A tyrosine on a helix of the Clostridium ATP cone domain formed the landmark of this site, with all three CDR loops of the starting nanobody gathered around it. Every structure and every effect on binding described here was computed, and none was measured.

Target sequence: MKEKRGRVHMRVVKRNGKFEDFQIQKLERSIKNSASDINIVFNNSDIKLLCNEIMKELSVACKDNDLTSSYEIVGVTLSVLKNNNFGKVINSYLGI

Starting nanobody: QVQLQESGGGLVQPGGSLRLSCAASGFTFRDSGMSWVRQAPGEGREWVSDISPDGGNTFYADSVKGRFTIARDNVKNTLYLLMDSLKSDDTAVYYCARVEMSDTPYYRPKYHWGQGTQVTVSS

Predicted structure:
Amino acid sequence: MKEKRGRVHMRVVKRNGKFEDFQIQKLERSIKNSASDINIVFNNSDIKLLCNEIMKELSVACKDNDLTSSYEIVGVTLSVLKNNNFGKVINSYLGI
Amino acid sequence: QVQLQESGGGLVQPGGSLRLSCAASGFTFRDSGMSWVRQAPGEGREWVSDISPDGGNTFYADSVKGRFTIARDNVKNTLYLLMDSLKSDDTAVYYCARVEMSDTPYYRPKYHWGQGTQVTVSS
């Protein structure tokens, strides 16, 4: 159907003021590695669901400028993990 | 080196309130995200709340949402946790933590911990 307008790239403002493109694949890898550290392996449906929900929540949080921060990404990721019954992964993701 | 000193814990009855404080030094406080994490007896640590460096974004575990409020004072370099409607399940050592975002692994924070303050909710 319609893509809402060409590819919209979300950017991350890092603590040092630098920008980088948000890459969902890197977040996905971090979540998968965090789960693997505690012997949890996501099936493809679950990890895709988590990543889609994270992108959705970040888009709402960024409103119209598609700009986010590392702290906002962490907070949204924790919320999505909790709400989808992956709370065990949260401690590993935070390194606790 | 990072120094975090928690205070304000104590014994309180169910339904009561406490305010935890965390005095920070050894880093530029206003440039760091901060967190509260707790550990109940015989359990692993449980994330409680995060706050962004400027205080504009706050996040809470579902178990404390609506009851706890995280706040920071970037002039006094102090992190707070306001705890209302306390339950026996909230009994734990509460740790203040500096959240440092690393270049690698991407989007996985590193935490630097304080010494903790005991909160006991008991009748």
């Amino acid at each position: 159907m319609k893509e809402k307008r060409g590819r919209v790239h979300m950017r991350v403002v890092k603590r040092n003021g630098k920008f980088e493109d948000f890459q969902i694949q890197k977040l996905e890898r971090s979540i998968k590695n965090s789960a693997s550290d505690i012997n949890i392996v996501f099936n493809n449906s679950d990890i895709k669901l988590l990543c889609n929900e994270i992108m959705k929540e970040l888009s709402v949080a960024c409103k119209d400028n598609d700009l986010t921060s590392s702290y906002e990404i962490v907070g949204v990721t924790l919320s999505v993990l909790k709400n989808n019954n992956f709370g065990k992964v949260i401690n590993s993701y935070l390194g606790i | 080196q990072v120094q975090l000193q928690e205070s304000g814990g104590g014994l309180v009855q169910p339904g009561g309130s406490l305010r935890l404080s965390c005095a920070a030094s050894g880093f530029t406080f206003r440039d760091s995200g901060m967190s509260w994490v707790r550990q109940a007896p015989g359990e692993g640590r449980e994330w409680v709340s995060d706050i962004s460096p400027d205080g504009g974004n706050t996040f809470y575990a579902d178990s404390v949402k609506g009851r706890f409020t995280i706040a920071r004072d970037n002039v006094k370099n102090t992190l707070y946790l306001l705890m209302d409607s306390l339950k026996s399940d909230d009994t734990a050592v509460y740790y203040c933590a500096r959240v440092e975002m690393s270049d690698t692994p991407y989007y996985r924070p590193k935490y630097h911990w304080g010494q903790g303050t005991q909160v006991t909710v008991s009748s």

Numbering is sequential along each chain, with no antibody scheme applied, which makes that tyrosine target Y71. Each variant was made from the template, meaning the best design up to that point, and all changes were in the binder.

P109L replaced a CDR3 proline that lay against target V74, Y93 and L94. The change was computed to be unfavorable. No reliable pose emerged, so it is only an inference that the rigid ring had shaped the loop to this hydrophobic patch.

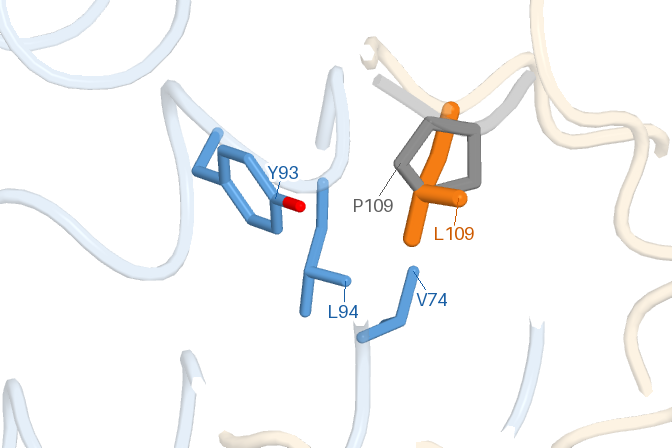
P109L is shown with the old side chain in gray, the new one in orange, and target V74, Y93 and L94 in blue. Here and below, any dashes link polar atoms that lie close in one sampled model; the text counts only contacts that most of the models share.

S52G, V99W, Y106F and P109L came together. Binder S52 had grazed target Y71, V99 had rested on it, Y106 had met target K26 and S30, and P109 had covered its patch. The variant was inferior by the score and could not be placed confidently. P109L alone might have accounted for that.

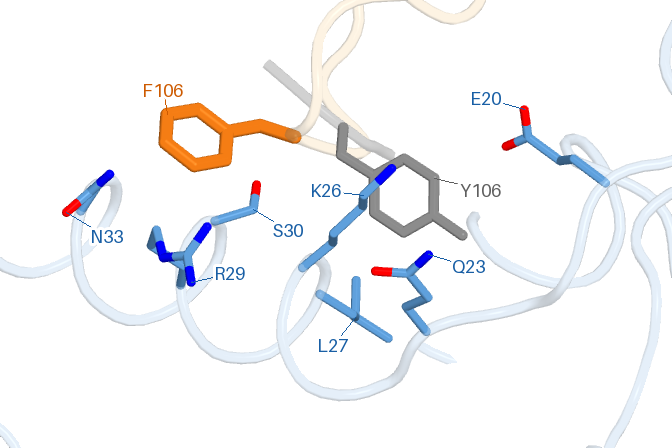
Y106F is shown among target residues including K26, L27 and S30.

P105D and Y111L altered CDR3, where the proline had brushed target S30 and the tyrosine had leaned on target L94. The pair was expected to help and entered the template. Binder L111 reached both L94 and I96 of the target, while D105 found no steady partner and a salt bridge from binder D103 to target K14 disappeared. Leucine plausibly suited those aliphatic neighbors, although neither change was isolated.

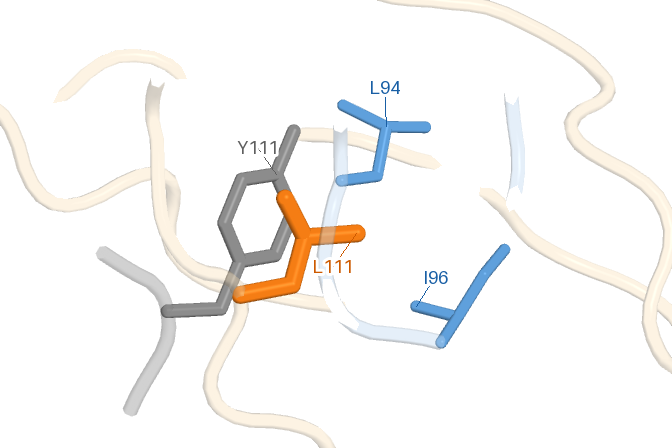
Y111L is shown beside target L94 and I96.

S52L changed a CDR2 serine that had no lasting contact in this template. It was superior by the score and was kept. The leucine settled against target Y71 and E72, probably burying surface that the small serine had left open.

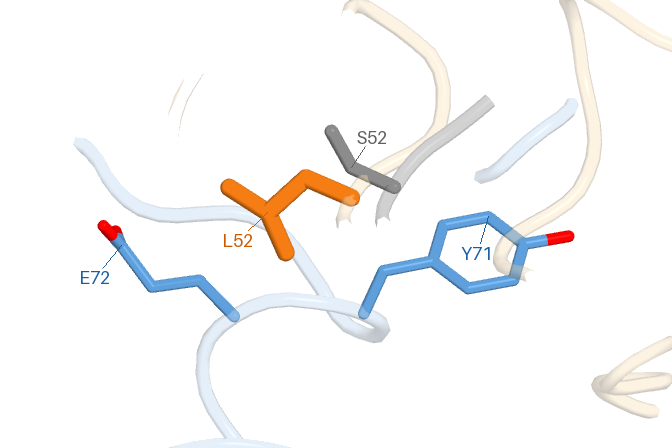
S52L is shown with target Y71 and E72.

Y106T was paired with P109L. Binder Y106 now lay on target K14 and E20, and P109 on target V74 and Y93. The result was computed to be strongly unfavorable. The pose shifted, bringing T106 to target R29 and S30 and L109 to target S70, Y71 and V74. New backbone hydrogen bonds apparently failed to repay the framework's lost contacts with target N91 and I96.

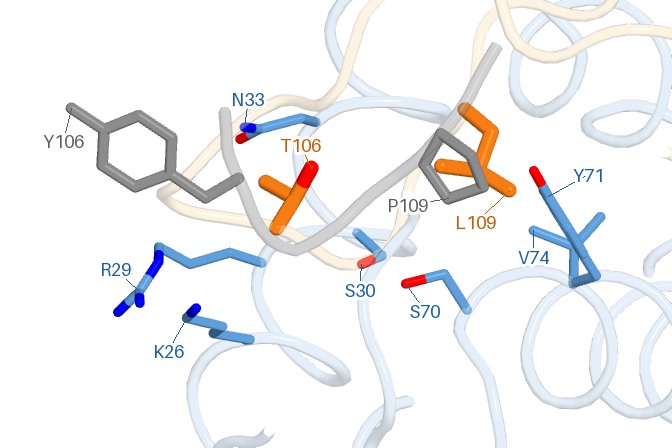
Y106T and P109L are shown near target R29, S30, Y71 and V74, with the old binder laid onto the new pose.

P53A and M101S shortened two residues touching target Y71. The methionine had also covered target S70 and V74 and made a backbone hydrogen bond to target R15. This variant was expected to hurt badly. It gave no dependable pose, and lost nonpolar cover around Y71 was one possible cause.

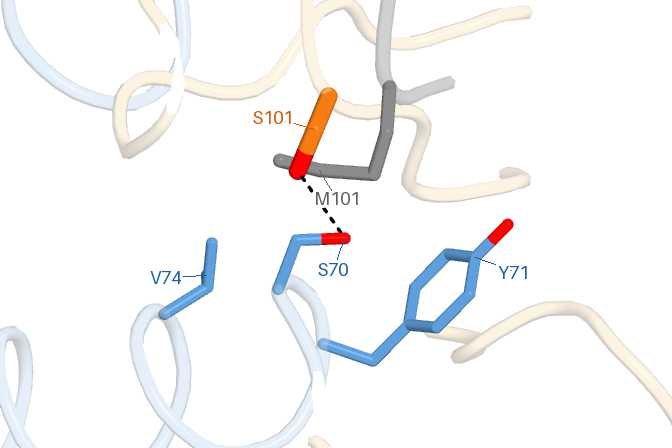
M101S is shown with target S70, Y71 and V74.

L52S, P53E, M101S and L111Y replaced three residues around target Y71 and the leucine on target L94 and I96. By the score, the combination was far inferior. Its placement was uncertain, but polar side chains probably made poor partners for the ring of Y71.

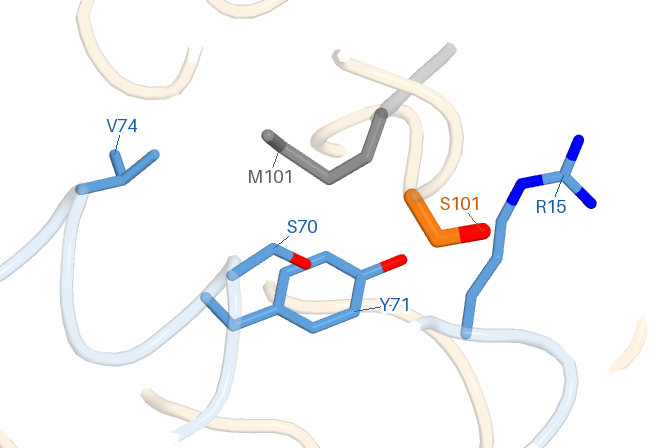
M101S is shown near target R15, S70, Y71 and V74, with the variant laid onto the earlier design's pose.

Y106G removed the CDR3 ring that lay against target K14 and E20. The change was computed to be favorable and was carried forward. Glycine only skimmed target K26 and S30, but neighboring binder Y107 gained a backbone hydrogen bond to S30. A more flexible turn may have let the loop settle, despite losing a salt bridge from binder D103 to target R15.

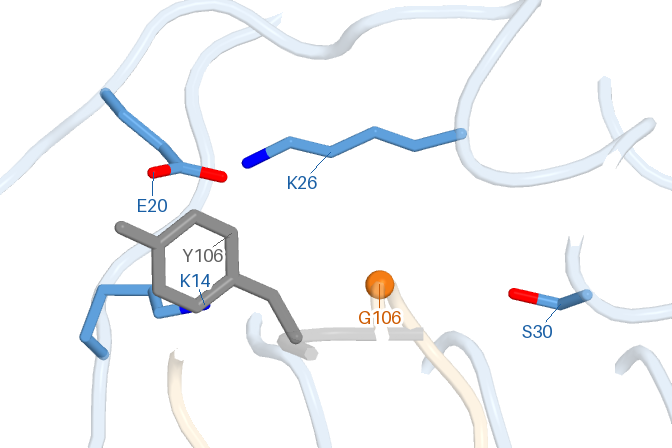
Y106G is shown with target K14, E20, K26 and S30.

V99I enlarged a CDR3 valine resting on target Y71. The score was essentially unmoved, and the template stayed. Isoleucine met the same ring, so its extra carbon seemed to add little.

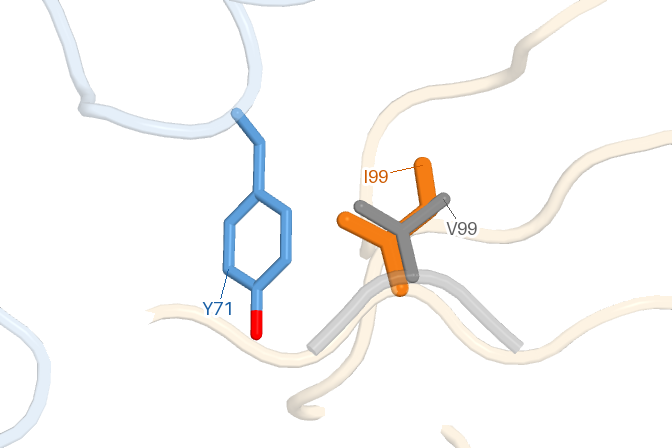
V99I is shown beside target Y71.

K110G removed a CDR3 side chain in only glancing contact with target L94. It was expected to hurt. Glycine touched L94 just as lightly, so the contacts did not explain the result.

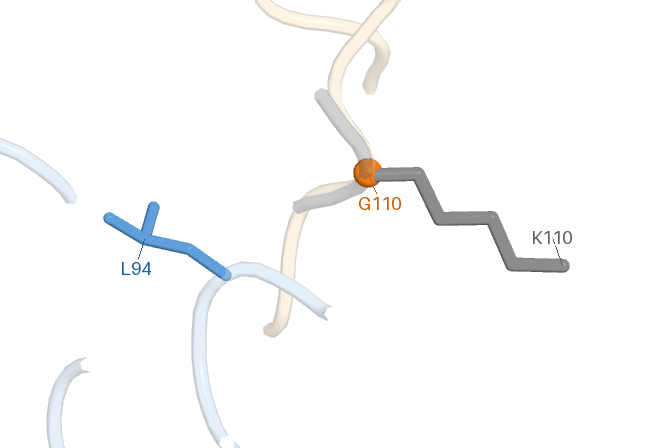
K110G is shown beside target L94.

S32M, F59T, R108N and L111F spanned all three loops. Binder S32 had grazed target Y71, F59 had covered target G75 and V76, and L111 had lain on target L94 and I96. Binder R108 had engaged target S34, S92 and Y93 and formed a salt bridge with D37. The set was computed to be highly unfavorable. M32 reached Y71, T59 moved to target S79, F111 kept the same partners, and N108 made hydrogen bonds but no salt bridge. The missing charge or the missing ring at 59 could have contributed, but no change could be singled out.

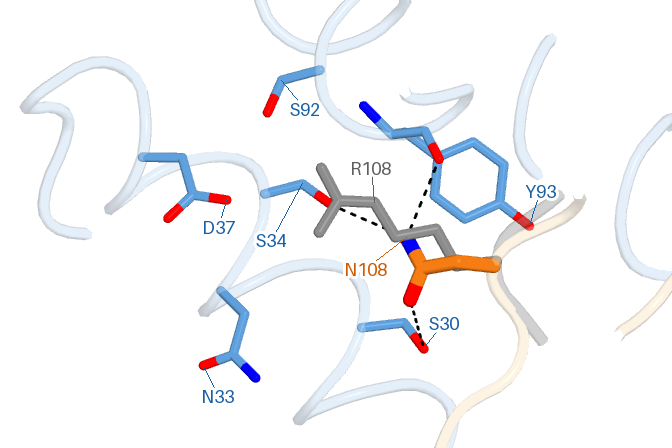
R108N is shown among target residues including S30, S34, D37 and Y93.

S32R, N57R, F59M and P109Q were combined. Binder S32 and N57 had lightly touched target Y71 and E72, respectively, while F59 had lain on target G75 and V76 and P109 on target V74 and Y93. The variant was greatly inferior by the score. Without a trustworthy pose the cause stayed open, though the result resembled those of earlier variants lacking P109.

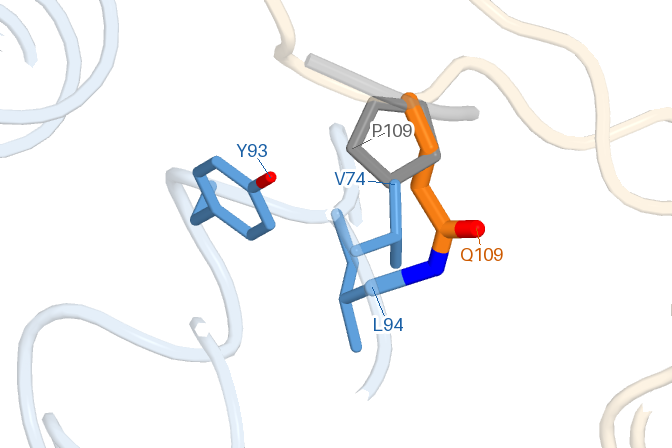
P109Q is shown with target V74, Y93 and L94.

G33R put a long, charged side chain on a CDR1 glycine that had scarcely reached target Y71. This was expected to hurt severely. The arginine pressed on target Y71 and V74 and hydrogen-bonded to the Y71 backbone, while binder D50 lost target L78. Crowding or partial burial of the charge may have outweighed the added contacts.

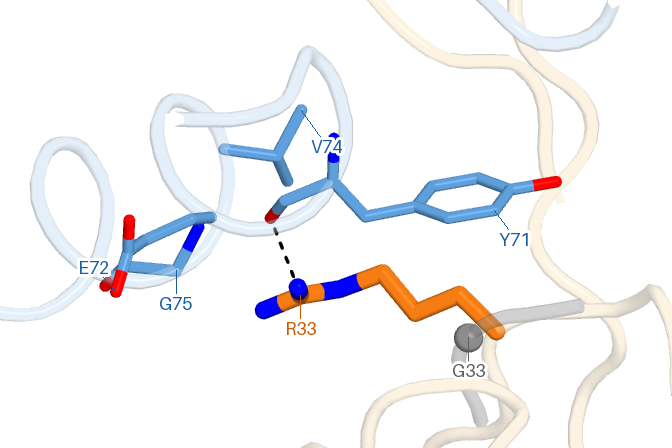
G33R is shown with target Y71, E72, V74 and G75.

N57S shortened a CDR2 asparagine at the edge of target E72. It was computed to be neutral and was not adopted. Serine made the same faint contact, as might be expected at a peripheral position.

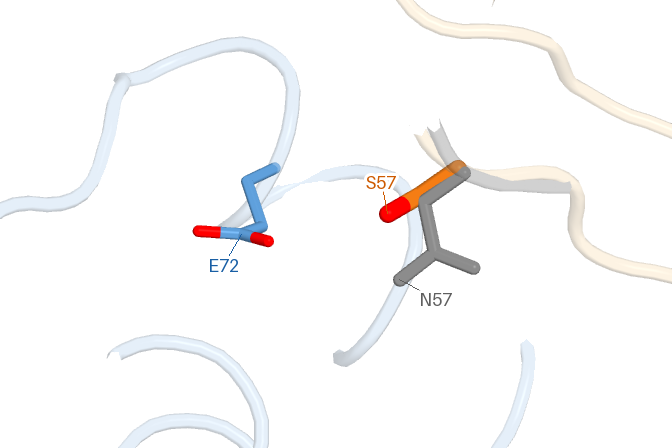
N57S is shown beside target E72.

R108Y exchanged the arginine that had engaged target S34, D37, S92 and Y93. The score rated it inferior. Tyrosine turned to target S30 and hydrogen-bonded to N33 and the R29 backbone. Those contacts seemingly did not replace the arginine's polar network.

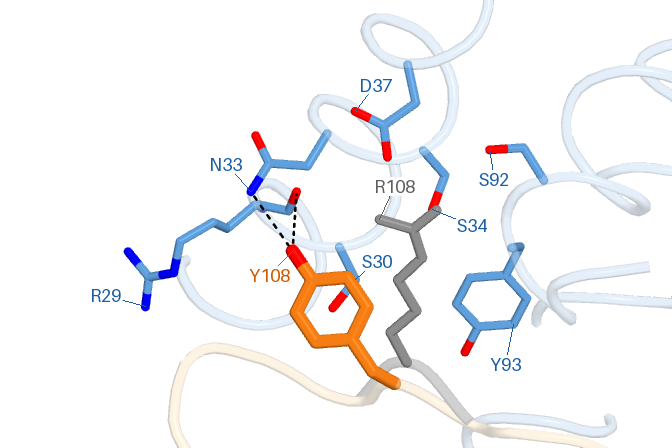
R108Y is shown among target residues including S30, N33, D37 and S92.

V99I, M101F, R108K and K110T all fell in CDR3. Binder V99 had touched target Y71, M101 had spanned target S70, Y71 and V74, R108 had held its polar network, and K110 had brushed target L94. Together they were superior by the score and became the template. I99, F101 and T110 kept their predecessors' partners. K108 gave up target S34 and D37 but hydrogen-bonded to the backbones of target S92 and Y93, while binder D105 gained a salt bridge with target K26. The gain may have come from this resettling of the loop.

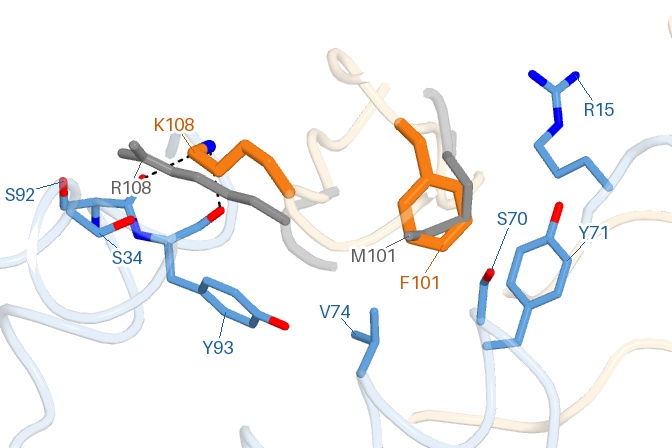
R108K and M101F are shown among target residues including S70, Y71, V74, S92 and Y93.

L111T replaced the leucine that lay on target L94 and I96 and shared a backbone hydrogen bond with L94. The change was computed to be very unfavorable. Threonine still touched and hydrogen-bonded to L94 but no longer reached I96, suggesting that this spot needed a longer hydrophobic side chain.

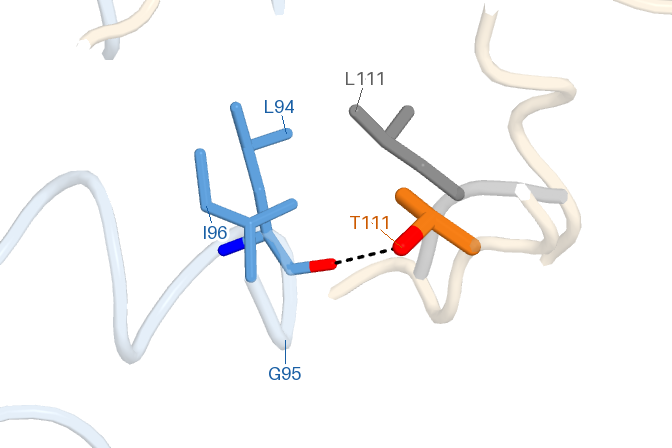
L111T is shown with target L94, G95 and I96.

P53Y substituted an aromatic ring for the CDR2 proline on target Y71. It was expected to hurt a great deal. The new residue still met Y71, so the contacts offered no explanation, though the proline may have supported the loop's shape.

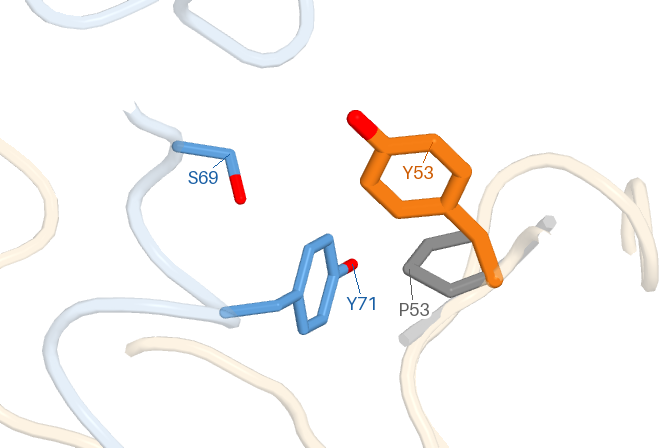
P53Y is shown with target S69 and Y71.

F101M restored methionine where phenylalanine had covered target S70, Y71 and V74. The two were about level by the score, and the template was retained. Methionine covered the same residues and added a backbone hydrogen bond to target R15. Either large nonpolar side chain appeared adequate, which hinted that the earlier four-change gain owed more to R108K, K110T or the combination.

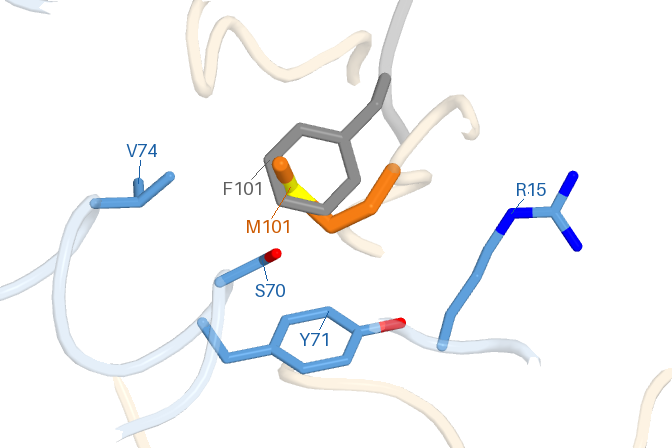
F101M is shown with target R15, S70, Y71 and V74.

The best design carried S52L, V99I, M101F, P105D, Y106G, R108K, K110T and Y111L. It was far superior to the start by the score, and its interface was predicted with confidence.

Final nanobody: QVQLQESGGGLVQPGGSLRLSCAASGFTFRDSGMSWVRQAPGEGREWVSDILPDGGNTFYADSVKGRFTIARDNVKNTLYLLMDSLKSDDTAVYYCARIEFSDTDGYKPTLHWGQGTQVTVSS

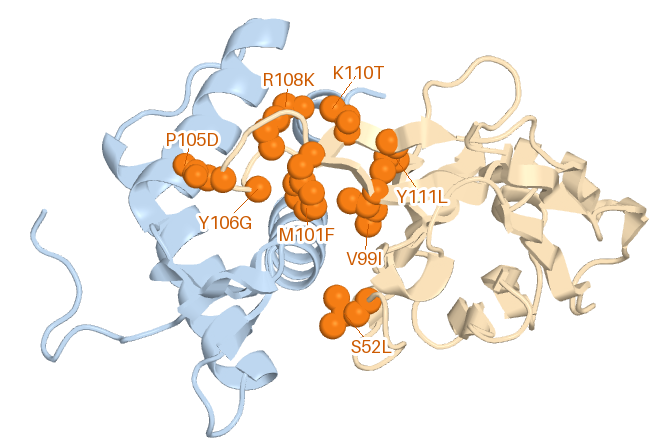
The final complex is shown with the target in pale blue, the binder in pale orange, and side chains that differ from the start as orange spheres.

Overall, the predictions favored a nonpolar collar around target Y71, made of binder leucine at 52, proline at 53, valine or isoleucine at 99, and methionine or phenylalanine at 101, with glycine left at 33. They also favored hydrophobic cover for target V74, Y93, L94 and I96, supplied by binder P109 and L111 alongside framework V37 and W47. In the intervening stretch of CDR3, the preferred designs had glycine at 106 and lysine or arginine at 108 reaching the target S92 backbone, and a salt bridge to target D37 was not required. Among single changes, the predictions argued against arginine at 33, tyrosine at 53 or 108, leucine at 109, glycine at 110 and threonine at 111. Combinations that shrank the collar around Y71 or made it polar were also strongly disfavored.